# Side-chain replacements in an antibody Fv designed against CopZ

The target is CopZ, a small chaperone that carries copper within the cell.

Target sequence: MTKQKIKIDGMSCGHCVGKIEKAVNELEGVEKIKVKLKEAEAKIKFDETKIPLDKVMEVITELGYEASSI

Starting Fv: VH: EVQLVESGGGLVKPGGSLRLSCAASGFTFEENAMHWVRQTPEKRLEWVATIIPGSGNTYFPDSVKGRFTISRDNAKNSLYLQMNSLRAEDTAVYYCARNGYDYESGSDLDMDVWGQGTTVTVSS VL: DIVMTQTPLSLSVTPGQPASISCKSSQRLKIPGIQPDVNWYLQKPGQSPQLLIYYISNRVSGVPDRFSGSGSGTDFTLKISRVEAEDVGVYYCMQLMGSQYTFGGGTKVEIK

The two are predicted to dock like this:
């Protein structure tokens, strides 16, 4: 299990948080994501052997946000 | 009671600048995302700026990016829009709006409270 | 860029009759199980816009249950089951995608 922090730009509301958390938590290999609206950040716990971080960030980008590694 | 009151509108020539203010009351201003939305003479609504609480990140559509700046002063419960390089198509009624909270559903509400608007006219 | 196409441009409705307003988005979300953020606003004559419906179908507290929202994908609808005189004004849909807010062109509702 890998723990990673990422930046998420473009979130303006609490249901943005909910959309991201729902979409990412349903990915195979992701254990948990916690999104912080005011910090524009998220913490992800995932199995790197099942899913690369780039795939998690791609899902966030498909929702219309900008994701980057810290 | 939640209230938003815009001011600073007026007549300005193309290429000019104008600064709008929005006075907020009746809520904890520093906790809310704030927006500027304009209504054109054709009655179209156009979002023009957002500022996020905490991080202070700002967002704009391409039509105003680089010309408009949004800022807030949490100590004064005030929101500002600095408009530069104004064009005729920027003529509109400018509203400030906040993101609120629906206590029955526990959901955030985009632009749940709007001010009365202030009129900006860009004309020769 | 998202475009929200709203139809009709205007409605003239007999009091007590239903009204239906359509809003179509130029983009579809591609994530299964995730719905777009679509809101409905009413601007009554001489007033600022007011939020009626958020996240497609949820009424804001105090909005009468004759207002209902529905839709998915790119197609969204606001229905008024029985139009009353106080419902007169311009209705706007709005979509939030990422950081970008996009309004529909508006639908004027009048009583005849």
């Amino acid at each position: 299990m890998t723990k990673q922090k990422i930046k998420i730009d473009g979130m303006s509301c609490g249901h943005c948080v909910g959309k991201i958390e729902k979409a990412v938590n349903e990915l195979e290999g992701v254990e948990k994501i916690k999104v912080k609206l005011k910090e524009a950040e998220a913490k992800i716990k995932f199995d790197e052997t099942k899913i690369p971080l780039d795939k998690v960030m791609e899902v966030i980008t498909e929702l219309g946000y900008e994701a980057s590694s810290i | 009671e939640v209230q938003l009151v815009e001011s600073g509108g007026g007549l300005v020539k193309p290429g000019g600048s104008l600064r709008l203010s929005c006075a907020a009351s009746g809520f904890t201003f520093e906790e809310n995302a704030m927006h500027w939305v304009r209504q054109t003479p054709e009655k179209r609504l156009e979002w023009v700026a957002t500022i996020i609480p905490g991080s202070g990140n700002t967002y704009f559509p391409d039509s105003v990016k680089g010309r408009f700046t949004i800022s807030r002063d949490n100590a004064k419960n005030s929101l500002y829009l600095q408009m530069n390089s104004l064009r005729a198509e920027d003529t509109a009624v400018y509203y400030c709006a906040r993101n609120g909270y629906d206590y029955e559903s526990g959901s955030d509400l985009d632009m749940d409270v709007w001010g009365q608007g202030t009129t900006v006219t860009v004309s020769s | 860029d998202i475009v929200m196409t709203q139809t009709p441009l205007s409605l003239s409705v007999t009091p007590g009759q239903p009204a239906s307003i359509s809003c179509k988005s130029s983009q579809r979300l591609k994530i299964p199980g995730i719905q777009p953020d679509v809101n409905w606003y009413l601007q009554k004559p001489g007033q600022s816009p007011q939020l009626l419906i958020y996240y497609i179908s949820n009424r804001v507290s105090g909005v009468p249950d004759r207002f209902s929202g529905s839709g998915s994908g790119t197609d969204f609808t606001l229905k008024i089951s029985r139009v009353e005189a106080e419902d007169v004004g311009v209705y706007y849909c709005m979509q939030l995608m990422g950081s970008q807010y996009t309004f529909g062109g508006g639908t004027k509702v009048e009583i005849k």

The site centers on the CopZ loop G10–C13 and the helix that follows it, flanked by L37–E39 and by a patch around E62 and L63. Binder residues are marked VH or VL, and unmarked residues belong to CopZ. Numbering is sequential along each chain.

All structures and effects come from comparing computed models of the interface, and none is measured. Each mutant is built on and compared with the baseline, the best design up to that point.

## VH I52G + VL G33D

Computationally, the binder carrying VH I52G + VL G33D binds less favorably than the starting baseline. Beforehand, VH I52 rests against S12 and the VL G33 backbone hydrogen-bonds to K22. The mutant cannot be placed reliably on CopZ. Lost packing at S12 is a plausible cause, but the two replacements cannot be separated.

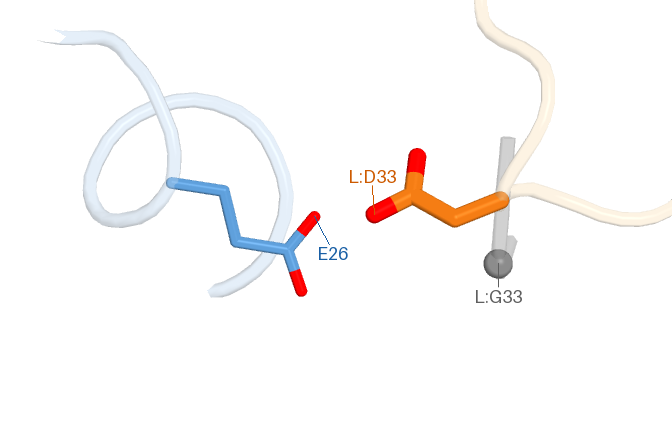
VL G33D near CopZ E26, with the old residue in gray, the new one in orange and the target in blue. These views use one predicted model apiece and draw its polar contacts as dashes; a bond that most other predictions lack is treated as absent in the text.

## VH S55L

VH S55L is predicted to outperform the baseline and is carried forward. The main-chain hydrogen bond from this CDR-H2 position to K38 persists, and leucine adds packing against E39. Its longer, nonpolar side chain probably covers surface that serine cannot reach.

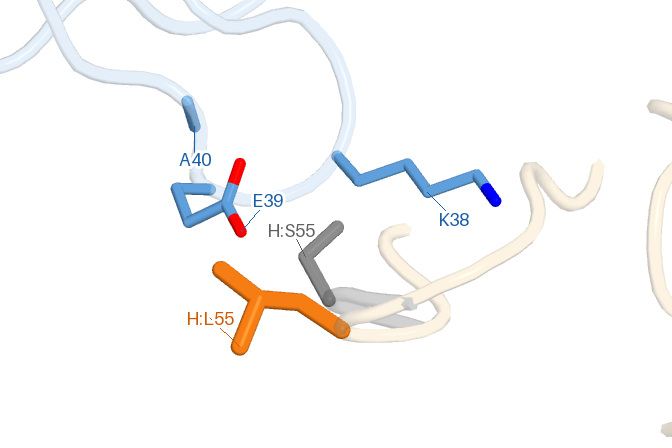
VH S55L with CopZ K38, E39 and A40.

## VL Y55L

VL Y55L is classified as neutral for predicted affinity and is not adopted. Tyrosine and leucine both lie against H15, suggesting that this CDR-L2 contact does not require an aromatic ring.

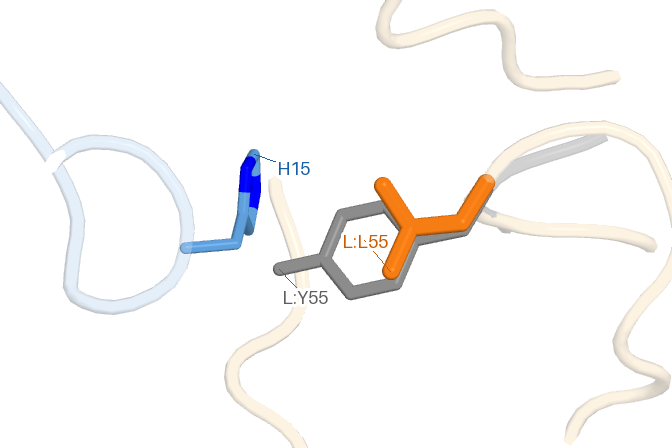
VL Y55L beside CopZ H15.

## VH Y59F + VL Y55H

The binder bearing VH Y59F + VL Y55H is expected to hold CopZ less well than the baseline. Without the tyrosine hydroxyl, VH F59 loses the hydrogen bonds to D9 and the G10 backbone, and lies along G10, M11 and S12. Hydrogen bonds from VH N57 to D9 and VH N99 to the S12 backbone also disappear, although VL I31 gains contact with V59. Since VL H55 still meets H15, the missing hydroxyl is the likelier cause, though it is not tested alone.

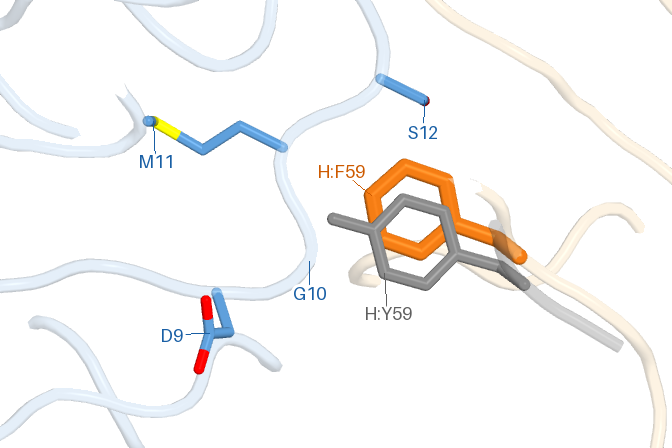
VH Y59F with CopZ D9, G10, M11 and S12.

## VH A33Q

VH A33Q amounts to a large loss in predicted binding. The CDR-H1 alanine only grazes S12, and the glutamine mutant yields no dependable binding geometry. A long polar side chain may not fit so close to the target loop.

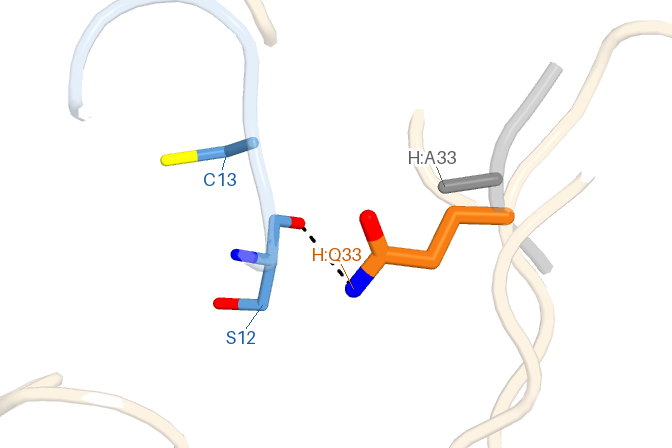
VH A33Q near CopZ S12 and C13.

## VH Y59W + VL I34T

Checked in silico, VH Y59W + VL I34T looks like a severe downgrade. In the baseline, VH Y59 hydrogen-bonds to D9 and G10, while VL I34 nestles among K19, K22, A23 and L63. The mutant's placement is uncertain. Tryptophan is bulkier and lacks the hydroxyl, and threonine offers less nonpolar surface, so either could be responsible.

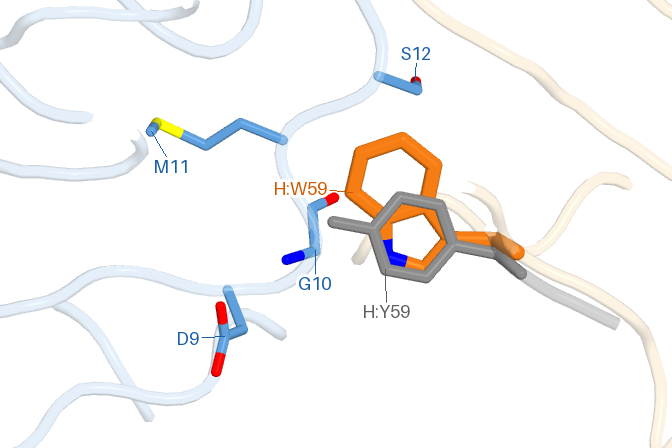
VH Y59W with CopZ D9, G10, M11 and S12.

## VL I31V

Computationally, the binder carrying VL I31V binds comparably to the baseline, which stays unchanged. Valine keeps the CDR-L1 contacts with E62 and L63, so the extra carbon of isoleucine appears dispensable.

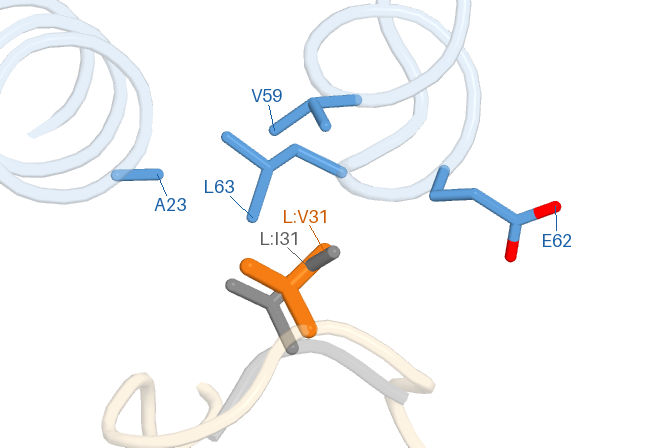
VL I31V among CopZ A23, V59, E62 and L63.

## VL I31V + VL G33N

VL I31V + VL G33N surpasses the baseline in modelled binding, and both replacements are kept. VL V31 still meets E62 and L63, and VL N33 retains the backbone hydrogen bond to K22. Because VL I31V alone is neutral, the gain probably depends on the asparagine, although the unchanged contacts do not explain it.

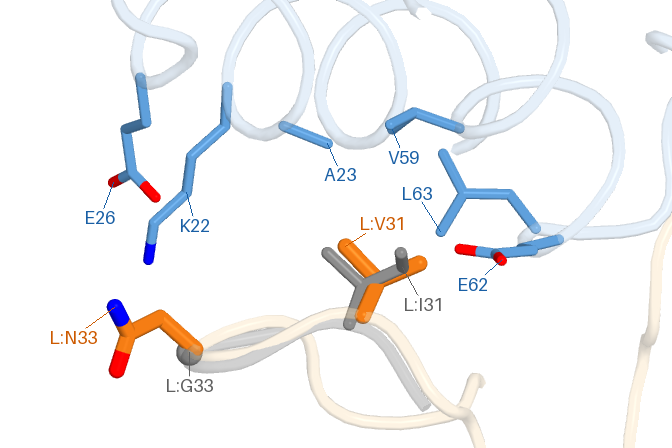
VL I31V + VL G33N with CopZ K22, E26, E62 and L63.

## VH I52V + VH L55I

VH I52V + VH L55I is classified as affinity-enhancing in the prediction and becomes the baseline. VH V52 preserves the packing against S12. VH I55 keeps contact with E39 and restores the main-chain hydrogen bond to K38, which is absent from the preceding baseline. A β-branched side chain there may steady CDR-H2, but the gain can be assigned only to the pair.

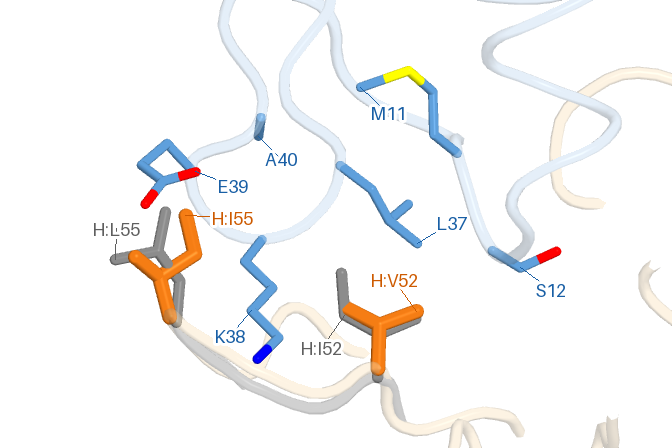
VH I52V + VH L55I with CopZ S12, L37, K38 and E39.

## VH G54E + VH I55L

The binder bearing VH G54E + VH I55L is predicted to attach more weakly than the baseline. VH E54 presses against K38, which glycine hardly reaches, but VH L55 loses its hold on K38 and E39. VH N99 also loses its bond to S12, while VH D108 gains contacts along C13–H15. Placing an acid beside a lysine apparently does not offset these losses.

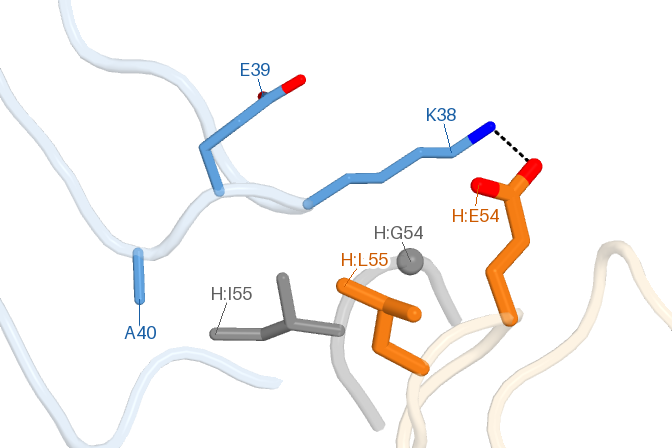
VH G54E + VH I55L with CopZ K38, E39 and A40.

## VH A33Q on the current baseline

In this background, VH A33Q again represents a large loss in computed binding. Glutamine brushes C13 and L37 as well as S12 without engaging them firmly. VL L96 gains contact with C13, but the VH N99 hydrogen bond to the S12 backbone is lost, consistent with crowding at the loop.

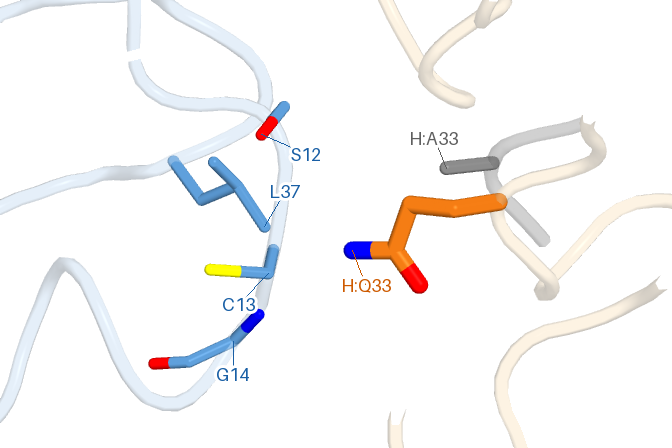
VH A33Q with CopZ S12, C13, G14 and L37.

## VH D108S

Evaluated in silico, VH D108S makes little difference and is not retained. Like aspartate, this CDR-H3 serine sits against G14, and it adds hydrogen bonds to the G14 backbone and, through its own backbone, to H15. These may merely replace bonds to water.

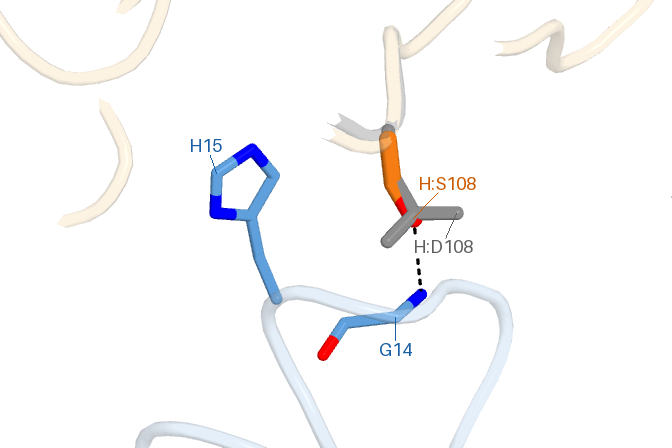
VH D108S beside CopZ G14 and H15.

## VH N57R + VL S99W

Computationally, the binder carrying VH N57R + VL S99W binds far less favorably than the baseline. Arginine exchanges a hydrogen bond to D9 for salt bridges with D9 and E66, but approaches the positively charged K7. Tryptophan extends serine's G10 packing to S12 and hydrogen-bonds to the G10 backbone. The Fv shifts, gaining contacts through VH D108 and VL K30 while losing those of VH V52 and VH I55. The added bulk may pull CDR-H2 out of position, though neither replacement is isolated.

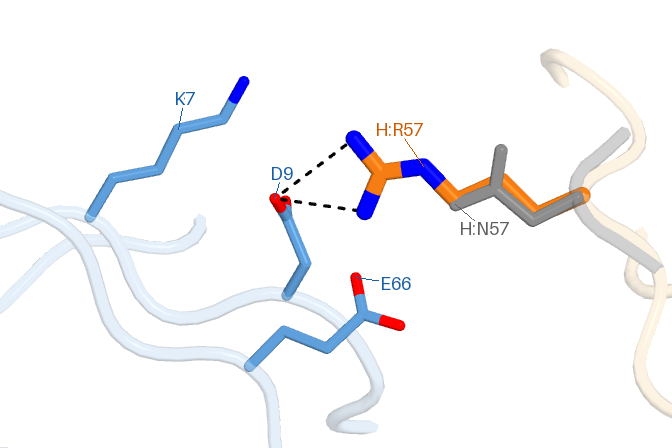
VH N57R with CopZ K7, D9 and E66, with the previous binder superimposed on the new pose.

## VH G54S

VH G54S is predicted to underperform the baseline. Serine makes fuller contact with K38 than glycine does, but VH I55 releases K38 and E39, and VH N57 loses its bond to D9. New VH D108 contacts along C13–H15 do not compensate. The resemblance to VH G54E + VH I55L suggests that a side chain at VH position 54 disturbs its neighbors.

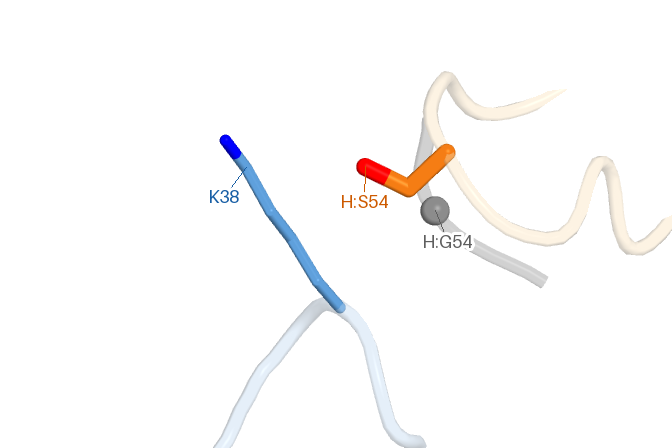
VH G54S beside CopZ K38.

## VH A33T

VH A33T is classified as enhancing predicted affinity and joins the baseline. Where alanine only skims S12, threonine packs against it and hydrogen-bonds to its backbone. VH V52 also reaches L37, while VL M97 loses contact with L63. Threonine seems short enough to supply a polar group where glutamine fits poorly.

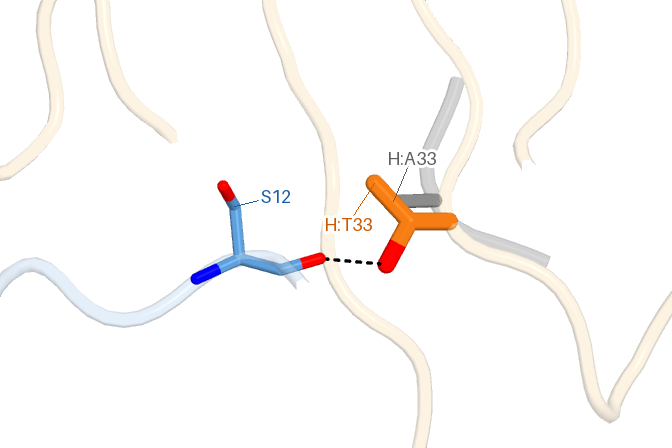
VH A33T beside CopZ S12.

## VL Y55S

The binder bearing VL Y55S is expected to hold CopZ about as well as the baseline, so tyrosine stays. Serine gives up most of the H15 contact, while VL D37 gains packing and a salt bridge with K19. These changes may cancel, or the H15 contact may contribute little.

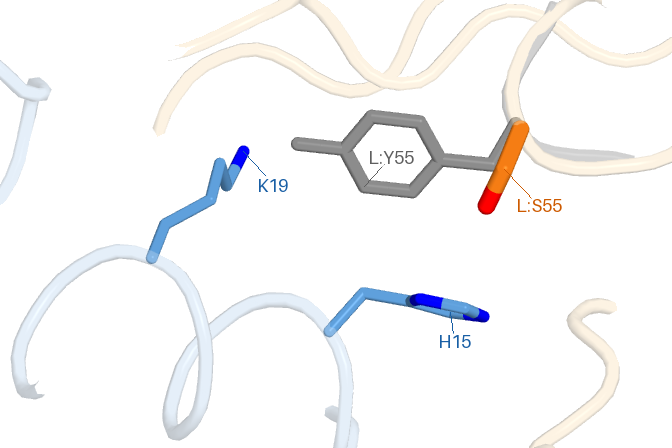
VL Y55S with CopZ H15 and K19.

## VH V52G + VL L96A

VH V52G + VL L96A amounts to a major loss in modelled binding. In the baseline, VH V52 lies against S12 and L37, and VL L96 lightly touches S12, C13, C16 and K19. No reliable complex emerges for the mutant. Both replacements remove nonpolar bulk around the target loop, which may leave it poorly supported.

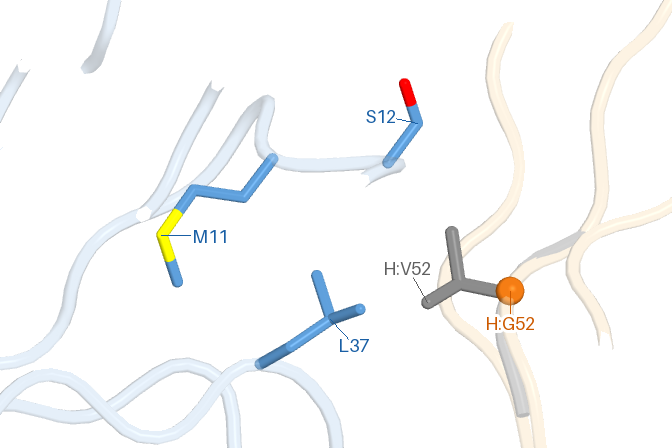
VH V52G with CopZ M11, S12 and L37, with the mutant superimposed on the baseline pose.

## VH A33T + VH I52V + VH S55I + VL I31V + VL G33N

The best design overall carries these five replacements. Its predicted binding is far better than that of the starting Fv, and its interface is modelled with confidence.

Final Fv: VH: EVQLVESGGGLVKPGGSLRLSCAASGFTFEENTMHWVRQTPEKRLEWVATIVPGIGNTYFPDSVKGRFTISRDNAKNSLYLQMNSLRAEDTAVYYCARNGYDYESGSDLDMDVWGQGTTVTVSS VL: DIVMTQTPLSLSVTPGQPASISCKSSQRLKVPNIQPDVNWYLQKPGQSPQLLIYYISNRVSGVPDRFSGSGSGTDFTLKISRVEAEDVGVYYCMQLMGSQYTFGGGTKVEIK

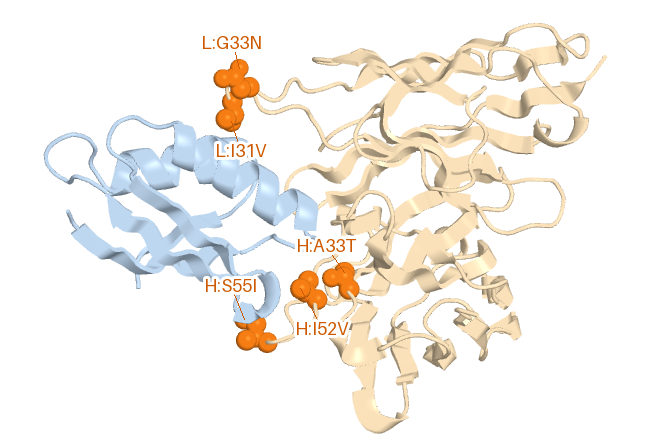
The final complex, with CopZ in pale blue, the Fv in pale orange and side chains that differ from the start as orange spheres.

## What CopZ wants from a binder

The predictions favor a close fit around S12, with a short hydrogen-bonding side chain at VH T33, compact nonpolar packing at VH V52, and hydrogen bonds from VH N99 and VL Y101. Tyrosine appears preferred at VH position 59, where it bonds to D9 and G10. On one flank, VH E31 pairs with K38, and a branched aliphatic residue at VH position 55 covers E39. On the other, aliphatic VL L29, VL V31 and VL I34 gather around L63, while polar VL N33 hydrogen-bonds to K22 and E26. VL position 55 tolerates leucine or serine, and VH position 108 tolerates serine.

The predictions disfavor glutamine at VH position 33 and replacing the glycine at VH position 54. On the weaker evidence of paired replacements, they also disfavor glycine at VH position 52, losing the VH Y59 hydroxyl, and bulky residues at VH position 57 together with VL position 99. Added contacts appear to help only when the existing fit around the target loop and CDR-H2 is preserved.